Antibody Fv variants against a CZB domain-containing protein

The target is a CZB domain-containing protein from Pseudophaeobacter arcticus, and the sequence used may be one domain of it. The site is a mostly helical surface with adjoining loops, and the binder is an antibody Fv.

Target sequence: MDLHFIDPRRVDKWSAPIAINFLVKLFETATPEVGPEWSVRIFASQMKLSTLPGVMIMSDTVFREEISEAIRAHGAWKYRLRTAAMKNETNLPVQDICRDDKCRFGKWLADISPNERNRERVNKIKTLHGDFHKNAGQVAQTIADGNSAEALAALDGSTFNKKSKELTAALMEWKVSG

Starting Fv: VH: QVQLQESGPGLVKPSETLSLTCTVSGFSVNDYQKHWVRQAPGKGLEWLGVILHEGITDYNTPFTSRLTISVDTSKNQFSLKLSSVTAADTAVYYCARPEDGGDFHWGQGTLVTVSS VL: EIVLTQSPDFQSVTPKEKVTITCRASQSVNTQLHWYQQKPDQSPKLLIKHASTLLSGIPSRFSGSGSGTDFTLTINSLEAEDAATYYCQQMKYFPLTFGQGTKLEIK

Structure prediction before any mutation:
Amino acid sequence: MDLHFIDPRRVDKWSAPIAINFLVKLFETATPEVGPEWSVRIFASQMKLSTLPGVMIMSDTVFREEISEAIRAHGAWKYRLRTAAMKNETNLPVQDICRDDKCRFGKWLADISPNERNRERVNKIKTLHGDFHKNAGQVAQTIADGNSAEALAALDGSTFNKKSKELTAALMEWKVSG
Amino acid sequence: QVQLQESGPGLVKPSETLSLTCTVSGFSVNDYQKHWVRQAPGKGLEWLGVILHEGITDYNTPFTSRLTISVDTSKNQFSLKLSSVTAADTAVYYCARPEDGGDFHWGQGTLVTVSS
Amino acid sequence: EIVLTQSPDFQSVTPKEKVTITCRASQSVNTQLHWYQQKPDQSPKLLIKHASTLLSGIPSRFSGSGSGTDFTLTINSLEAEDAATYYCQQMKYFPLTFGQGTKLEIK
């Protein structure tokens, strides 16, 4: 009984309302369409697996991969917005673009529990990430208003590029220092 | 401080290629949009084209077959070439770079005369 | 292509008087319209961006208004140094376009 209760994929076989409710709540926070790495992160957070030798190595690998994907994804925003401006696309999800909690990295970052060692860095990254999305949202609104030439100037301008470079530099620094 | 300065021959013969260089300082030529604008004597301002950060170009319709804008990163310069010139191409040529809002920083301008 | 038509083409004005220059766009440019001043043998100088935003260092006698297709540059008390040609420019769509210019002279 206890061995089957530990495996969340077997909870349906036991049909125990109490056990199902507990395990369903655990996996609802991970969303069903999230890949295995998201499920491992939620499970590790609940079970404090980061203190185990094997989980510590896997946690470092997952951390570096998440930062690398964040750098790539946020670097791609300039291309996505430029393409939209060149096409005169007025049907942009500006409300989603301006929100830092709508992207994969924003959701990952929200699950980080700051400690004494990393609190300052996590807060800096959250601020830079929010500033990036705010700036990208402003460009997206300019495109949605039909001001494509101005939007292209803004994408090549000092403000957008500075915010992008600041976020990328901070992510690179975090990746290296752990 | 942002500065742009045009240079090149002041006299070009008809049917030849007009070549101008814009030397920039205070920013990298790989950043920002790079524009060319001209003004025929006694006439208004005419936008010629732009080269974007990624090297993508957009030329004003009358110039699409004759105009080339390019960048030389090693010299922090960008260039204009206008082929098959006629007297109608006599103008002051300006290079320009927009701010974030699209308002331009202008070069001083250079007069190019097309004459046989 | 967005055509900008300025009015008047030319105006001779007494010092201290109010001057109004208009710019009409063939289609809406929202507020993406800039005003430049150009003196002989000089590069254009930006006065007003986005229809109404006065640049730092430009005298407060200059003001701009409008949106959509109809725009106005106003000089509330003309000074001698304001004798120049004035251009509007749209930054909504490529190709970028300029008005034909308005030349102001002092009587």
């Amino acid at each position: 009984m206890d061995l089957h209760f530990i495996d969340p994929r077997r909870v349906d076989k036991w049909s125990a309302p109490i056990a199902i409710n507990f395990l369903v709540k655990l996996f609802e926070t991970a969303t069903p369409e999230v890949g295995p790495e998201w499920s491992v992160r939620i499970f590790a957070s609940q079970m404090k697996l980061s203190t185990l030798p094997g989980v510590m190595i896997m946690s470092d690998t997952v951390f570096r991969e998440e930062i690398s994907e964040a750098i790539r994804a946020h670097g791609a925003w300039k291309y996505r917005l430029r393409t939209a401006a060149m096409k005169n696309e007025t049907n942009l999800p500006v409300q989603d673009i301006c929100r830092d909690d709508k992207c994969r990295f924003g959701k990952w970052l929200a699950d980080i529990s700051p400690n004494e060692r990393n609190r300052e860095r996590v807060n800096k990254i959250k601020t830079l990430h929010g500033d990036f999305h705010k700036n990208a949202g402003q460009v997206a609104q300019t495109i949605a208003d039909g001001n494509s030439a101005e939007a292209l100037a803004a994408l090549d301008g000092s403000t957008f590029n500075k915010k992008s470079k600041e976020l990328t530099a901070a992510l690179m620094e975090w990746k290296v220092s752990g | 401080q942002v500065q742009l300065q045009e240079s090149g021959p002041g006299l070009v013969k008809p049917s030849e290629t007009l070549s101008l260089t814009c030397t920039v300082s205070g920013f990298s030529v790989n950043d920002y949009q790079k524009h060319w604008v001209r003004q025929a004597p006694g006439k208004g301002l005419e936008w010629l084209g732009v080269i974007l950060h990624e090297g993508i170009t957009d030329y004003n319709t009358p110039f699409t077959s004759r105009l080339t804008i390019s960048v030389d990163t090693s010299k922090n310069q960008f260039s204009l070439k206008l082929s098959s010139v006629t007297a109608a191409d006599t103008a002051v040529y300006y290079c320009a770079r927009p701010e974030d809002g699209g308002d331009f920083h202008w070069g001083q301008g250079t007069l190019v005369t097309v004459s046989s | 292509e967005i055509v900008l038509t300025q009015s008047p083409d030319f105006q001779s004005v007494t010092p201290k008087e109010k001057v109004t220059i208009t710019c009409r766009a063939s289609q809406s440019v929202n507020t993406q319209l800039h005003w430049y001043q150009q003196k002989p043998d000089q590069s254009p100088k930006l006065l007003i961006k986005h229809a109404s935003t006065l640049l730092s260092g430009i005298p407060s006698r200059f003001s701009g208004s409008g949106s959509g297709t109809d725009f106005t540059l106003t000089i509330n008390s003309l000074e001698a140094e304001d004798a120049a040609t004035y251009y509007c420019q749209q930054m909504k769509y490529f190709p970028l376009t300029f008005g034909q210019g308005t030349k102001l002279e002092i009587k």

Heavy-chain residues carry the prefix H:, light-chain residues L:, and target residues no prefix. Numbering runs sequentially along each chain and follows no antibody scheme. The site comprises the stretch from Asp145 to Thr159 and a neighbouring patch of Lys78, Arg82, Met86 and Asn88. Every structure and binding outcome here is computed, and none has been measured. Each design is compared with the parent sequence, meaning the best one up to that point.

Design 1. The mutations are H:His53Ser in CDR-H2 and H:Pro98Tyr in CDR-H3. The histidine rests against Asp156 and the proline against Ala153. Against the parent sequence, the pair likely wins on predicted binding. H:Ser53 hydrogen bonds to Lys78, Arg82 and Asp156, while H:Tyr98 keeps the Ala153 contact and both packs against Glu150 and hydrogen bonds to it. A small hydroxyl plausibly fits the charged cluster better than a ring, and tyrosine reaches farther than proline, but their contributions cannot be separated. Both mutations are carried forward.

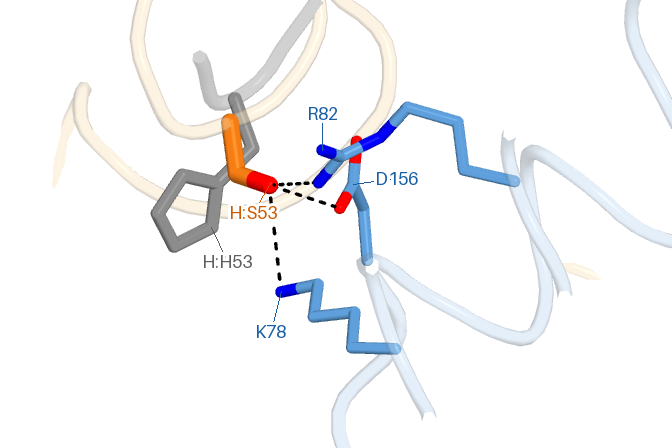
H:His53Ser beside Lys78, Arg82 and Asp156, with the old side chain in gray, the new one in orange and target residues in blue. In every panel, a dashed line is a polar contact in that particular model; a bond that most other predictions lack is treated as absent in the text.

Design 2. H:Glu54Asn and H:Ile56Asp alter CDR-H2, where the glutamate forms a salt bridge with Arg82 and the isoleucine lies against the same arginine. Carrying both, the binder is predicted to bind worse than the parent sequence. H:Asn54 touches Arg82 without pairing with its charge, and H:Asp56 makes no lasting target contact. Moving the acid along the loop appears to give up a salt bridge and a nonpolar contact for little return, though either mutation could be responsible. The parent sequence stays.

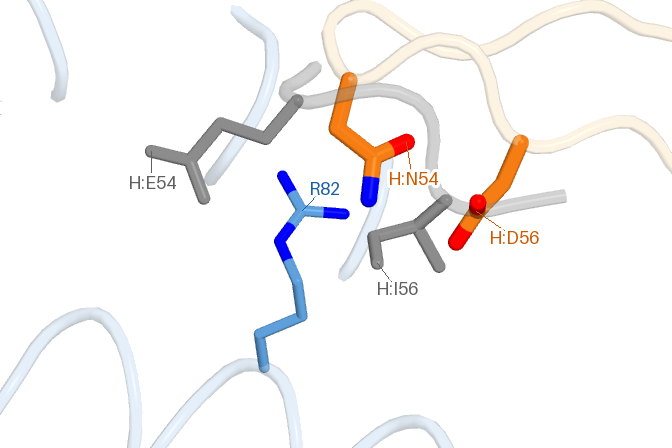
H:Glu54Asn and H:Ile56Asp with target Arg82.

Design 3. H:Asp58Ser is combined with H:Tyr98Arg. The CDR-H2 aspartate contacts Met86, and the tyrosine covers Glu150 and Ala153. When these mutations are introduced into the parent sequence, predicted binding declines sharply. The complex cannot be modelled reliably, so no new contacts can be assigned. Arginine might seem a natural partner for Glu150, but its charge may be a poor substitute for the ring's packing. The change at H:58 could also contribute, and neither mutation is kept.

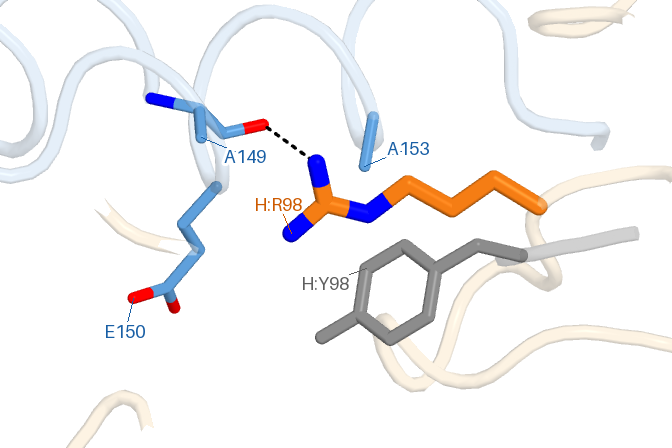
H:Tyr98Arg with target Ala149, Glu150 and Ala153.

Design 4. The changes are H:Tyr32Leu in CDR-H1 and H:Ile56Val. The tyrosine lies on Gly157 and shares a backbone hydrogen bond with Asp156, and the isoleucine contacts Arg82. The expected effect on the binder's hold: looser. H:Leu32 only grazes Asp156, whereas H:Val56 still reaches Arg82. Glycine leaves the backbone exposed for a flat ring to cover, so losing the tyrosine is the likelier cause, although it is not tested alone. The parent sequence is unchanged.

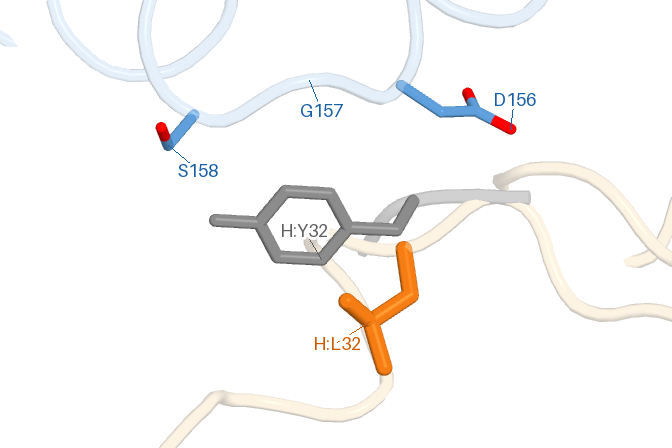
H:Tyr32Leu with target Asp156, Gly157 and Ser158.

Design 5. H:Thr57Tyr replaces a CDR-H2 residue that has only marginal contact with Met86. Against the parent sequence, it likely loses on predicted binding by a wide margin. No dependable bound arrangement emerges, and the threonine's slight contact does not explain so large an effect. One possibility is that the bulky ring disturbs the loop that presents H:Ser53 and H:Glu54. The mutation is dropped.

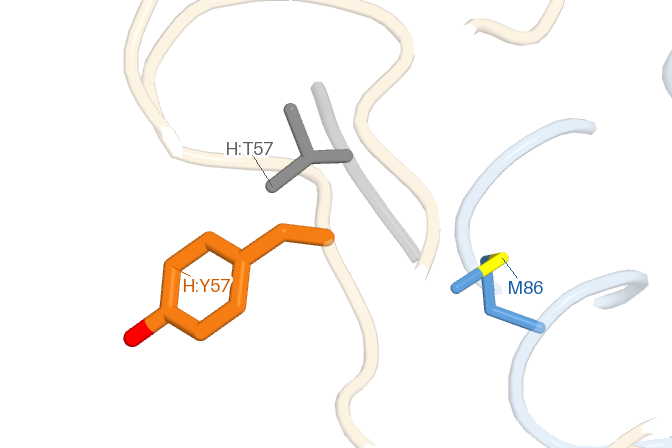
H:Thr57Tyr with target Met86.

Design 6. L:Tyr93Val sits in CDR-L3, where the tyrosine brushes Asn88, Gly146, Ser148 and Ala149. Carrying it, the binder is predicted to bind better than the parent sequence. Valine skims the same residues, so the local contacts do not explain the gain. Elsewhere, H:Glu99 gains a hydrogen bond to the Ser158 backbone, while H:Ser53 releases Lys78 and H:Asp58 leaves Met86. A compact side chain may help CDR-L3 settle against the target. L:Val93 joins the parent sequence.

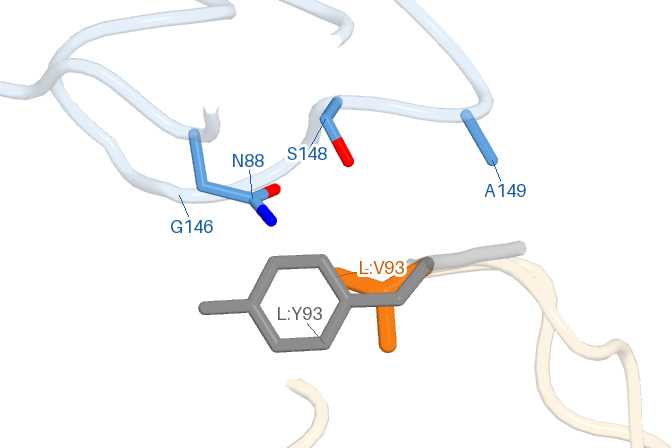
L:Tyr93Val with target Asn88, Gly146, Ser148 and Ala149.

Design 7. H:Ser53Asp changes the serine that now hydrogen bonds to Arg82 and Asp156. When it is introduced into the parent sequence, computed binding declines. The aspartate forms a salt bridge with Lys78 and keeps the backbone hydrogen bond to Asp156, but it also sets its negative charge beside that target acid. H:Glu99 loses its bonds to Ser158. Repulsion and the loss of the serine's side-chain bonds probably outweigh the new salt bridge, and serine stays.

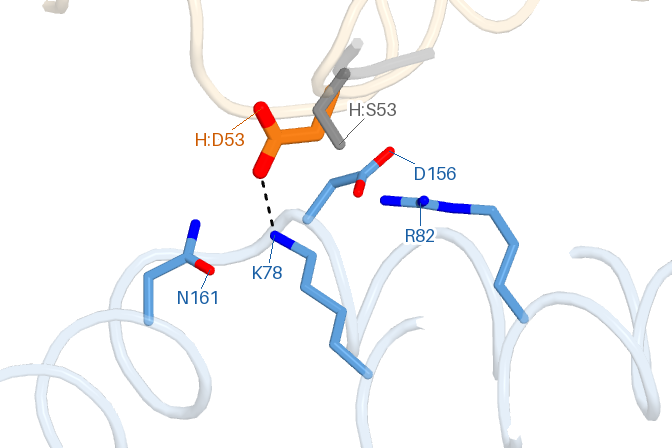
H:Ser53Asp with target Lys78, Arg82, Asp156 and Asn161.

Design 8. The changes are H:Thr57Ile and, in CDR-H3, H:Asp100Asn. The threonine has no persistent target contact, and the aspartate lies against Ala153, Ala154 and the similarly charged Glu150. The modelled effect on the binder's hold: about the same. H:Ile57 stays off the target, and H:Asn100 keeps both alanine contacts. Removing the like charge brings no evident benefit, perhaps because packing with Glu150 goes too, or because the mutations offset each other. The parent sequence is retained.

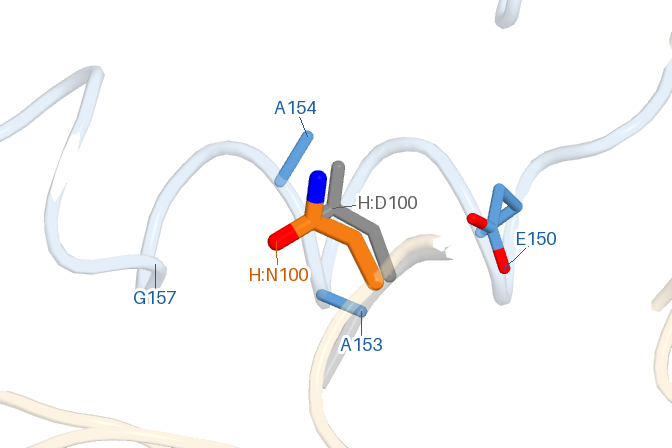
H:Asp100Asn with target Glu150, Ala153, Ala154 and Gly157, the old binder overlaid on the new pose.

Design 9. H:Glu54Asp and L:Lys92Arg both preserve charge. The glutamate pairs with Arg82, while the CDR-L3 lysine lies along Gly146 and Asn147 and makes backbone hydrogen bonds with Ser148 and Ala149. Against the parent sequence, the pair likely loses heavily on predicted binding. The salt bridge and backbone bonds survive, and L:Arg92 adds a bond to the Gly146 backbone while leaving Asn147. However, H:Leu52 comes off Leu152 and H:Ser53 loses Arg82. The shorter acid may shift CDR-H2, but the contacts do not fully account for the size of the loss. Neither mutation is kept.

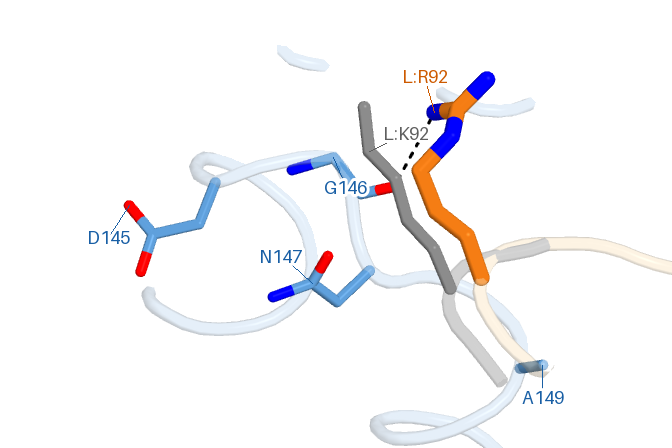
L:Lys92Arg with target Asp145, Gly146, Asn147 and Ala149.

Design 10. L:Asn30Thr in CDR-L1 accompanies L:Val93Trp. The asparagine hydrogen bonds to Asn147 and the Asp145 backbone, and the valine lightly touches Asn88, Gly146, Ser148 and Ala149. Carrying both, the binder is expected to bind far worse than the parent sequence. L:Thr30 keeps the Asn147 bond but misses Asp145, and L:Trp93 makes only glancing contact despite its size. Shorter reach at L:30 and unproductive bulk at L:93 are both plausible costs, the latter consistent with design 6. The parent sequence stands.

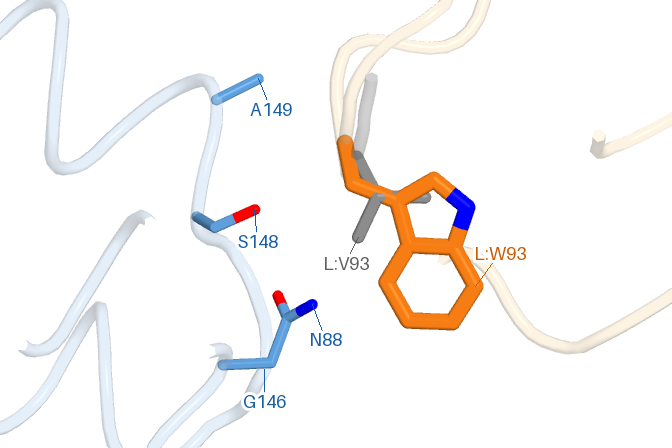
L:Val93Trp with target Asn88, Gly146, Ser148 and Ala149.

Design 11. H:Tyr98Asp and H:Asp100Thr both alter CDR-H3. The old residues each contact Glu150 and Ala153, with the tyrosine hydrogen bonding to Glu150 and the aspartate also reaching Ala154. When the pair is introduced, predicted binding falls steeply. The binder's placement is too uncertain to read contacts from. Swapping a ring that donates a hydrogen bond to Glu150 for an acid that would repel it is a likely cause, though H:Thr100 may add to the loss. Both mutations are set aside.

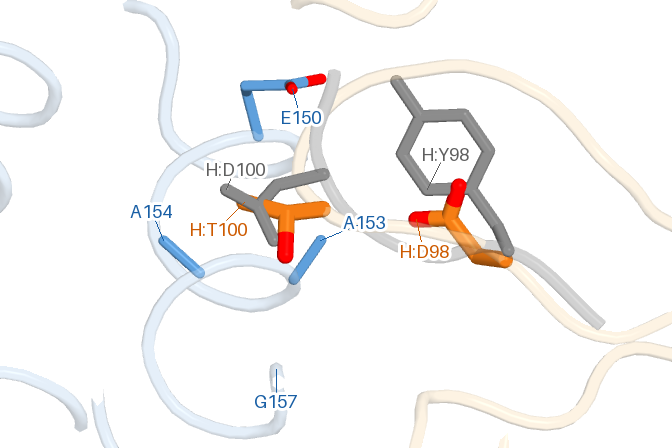
H:Tyr98Asp and H:Asp100Thr with target Glu150, Ala153, Ala154 and Gly157, the variant overlaid on the earlier design's pose.

Design 12. The change is L:Leu96Phe in CDR-L3, where leucine just reaches Ala149. The predicted effect on the binder's hold: looser. Phenylalanine packs more fully against Ala149, and CDR-H2 gains some contacts, but H:Tyr98 loses both its hydrogen bond and its packing with Glu150. The larger ring seems to improve its own contact at the expense of the fit of CDR-H3. Leucine stays.

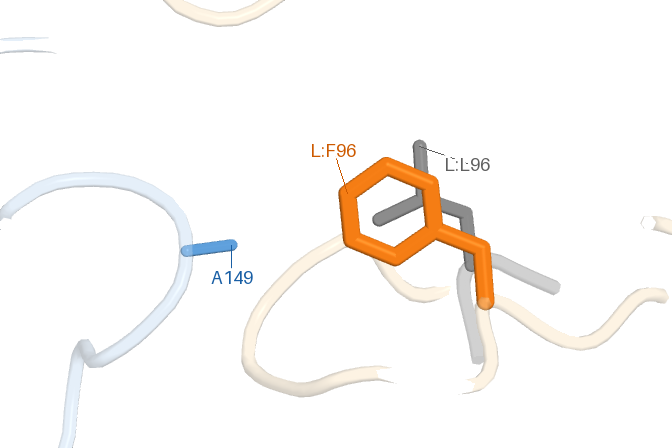
L:Leu96Phe with target Ala149.

Design 13. H:Asp100Ile is paired with L:Gln32His in CDR-L1. The aspartate contacts Glu150, Ala153 and Ala154, and the glutamine rests on Asn147. Against the parent sequence, the pair likely loses on computed binding, and by a lot. H:Ile100 packs against the same residues, and L:His32 hydrogen bonds to Asn147 and Glu150, so the local contacts do not explain the result. The bonds from H:Glu99 to the Ser158 backbone and from the H:Gly101 backbone to Glu150 disappear, which may reflect a reshaped CDR-H3. Neither mutation goes forward.

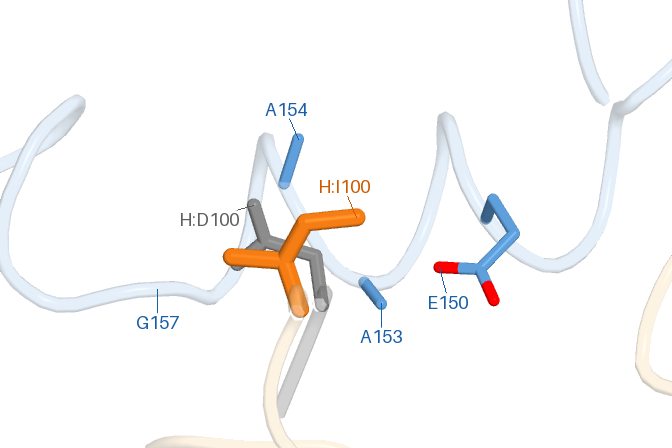
H:Asp100Ile with target Glu150, Ala153, Ala154 and Gly157.

Design 14. H:Gln33Tyr in CDR-H1 comes with H:Tyr98Arg. The glutamine touches Ala153 and hydrogen bonds to the Ala149 backbone, and H:Tyr98 engages Glu150 and Ala153. Carrying both mutations, the binder is predicted to bind much worse than the parent sequence. H:Tyr33 lies across Leu152, Ala153 and Asp156 and bonds to the target backbone, but H:Arg98 finds no stable partner on the target. Together with designs 3 and 11, this suggests that losing H:Tyr98 is costly, although each case includes a second mutation. The parent sequence is kept.

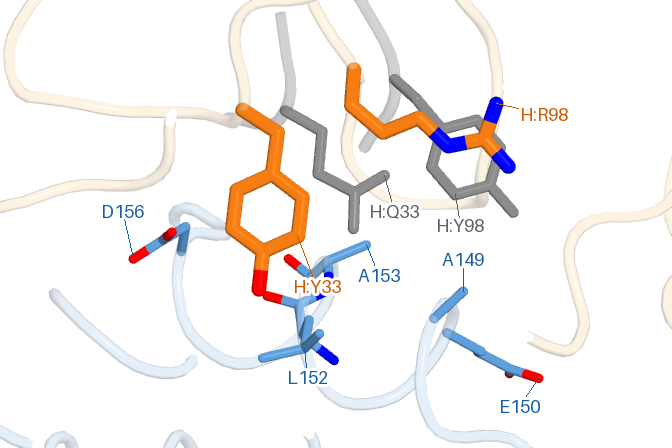
H:Gln33Tyr and H:Tyr98Arg with target Ala149, Glu150, Leu152, Ala153 and Asp156.

Design 15. H:Gln33Ser is combined with H:Leu52His in CDR-H2. The glutamine contacts Ala149 and Ala153, and the leucine rests against Leu152. When they are introduced into the parent sequence, predicted binding improves. Both new residues hydrogen bond to Asp156, and the histidine packs against Arg82, Leu152 and Asp156. H:Ser53 also regains its bond to Lys78. The smaller serine may make room for the histidine, letting neutral donors surround the target acid, but neither can be credited alone. Both are carried forward.

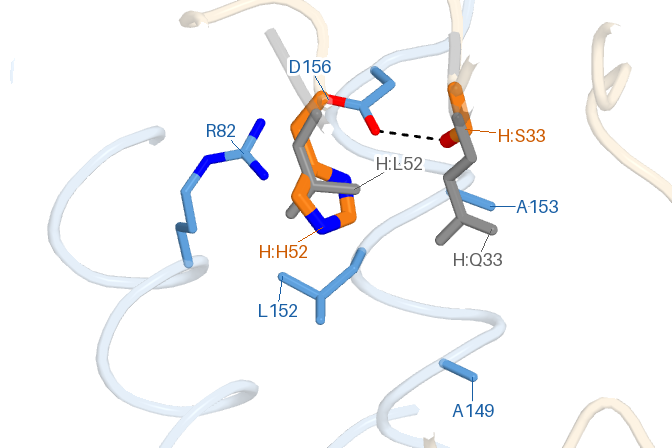
H:Gln33Ser and H:Leu52His with target Arg82, Ala149, Leu152, Ala153 and Asp156.

Design 16. The change is H:Ser33Glu, at a serine that hydrogen bonds to Asp156. The expected effect on the binder's hold: far looser. No trustworthy model of the complex results. Glutamate would presumably remove a donor and crowd a negative charge against Asp156, echoing design 7. Serine is retained.

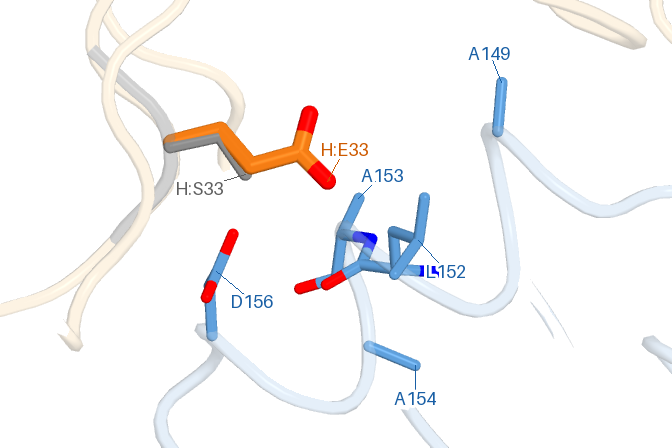
H:Ser33Glu with target Ala149, Leu152, Ala153, Ala154 and Asp156, the variant overlaid on the earlier design's pose.

The best of the series is design 15, which carries H:Gln33Ser, H:Leu52His, H:His53Ser, H:Pro98Tyr and L:Tyr93Val. It is predicted to bind far better than the starting Fv, and its interface is modelled with confidence.

Final Fv: VH: QVQLQESGPGLVKPSETLSLTCTVSGFSVNDYSKHWVRQAPGKGLEWLGVIHSEGITDYNTPFTSRLTISVDTSKNQFSLKLSSVTAADTAVYYCARYEDGGDFHWGQGTLVTVSS VL: EIVLTQSPDFQSVTPKEKVTITCRASQSVNTQLHWYQQKPDQSPKLLIKHASTLLSGIPSRFSGSGSGTDFTLTINSLEAEDAATYYCQQMKVFPLTFGQGTKLEIK

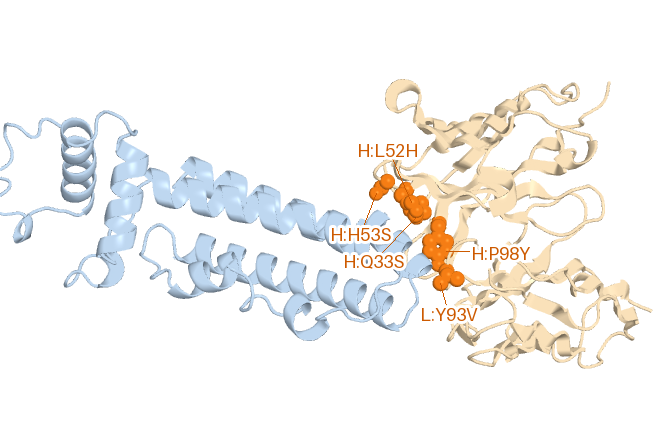
The whole final complex, with the target in pale blue, the binder in pale orange and side chains that differ from the start as orange spheres.

The predictions favor a binder that surrounds Asp156 with neutral hydrogen-bond donors: serine at H:33 and H:53, and histidine at H:52. Negative charge suits H:54, where glutamate reaches Lys78 and Arg82, with H:Ile56 nearby against Met86. Tyrosine is preferred at H:98, over Glu150 and Ala153, and at H:32, over Gly157 and Ser158. Aspartate or asparagine appears acceptable at H:100. On the light chain, the favored arrangement has the amides of L:Asn30 and L:Gln32 at Asn147, the L:Lys92 backbone bonded to Ser148 and Ala149, nonpolar L:Met91 and L:Phe94 on Ala149, and a compact valine at L:93. Many of these preferences rest on paired mutations, and those at L:91 and L:94 on modelled contacts alone.

The predictions disfavor acids at H:33 and H:53, next to Asp156, and probably at H:98, next to Glu150. They also disfavor large rings at H:57, L:93 and L:96. Even swaps that keep the charge at H:54 and L:92 are costly when made together, and a new local contact is best weighed against what the rest of the interface gives up.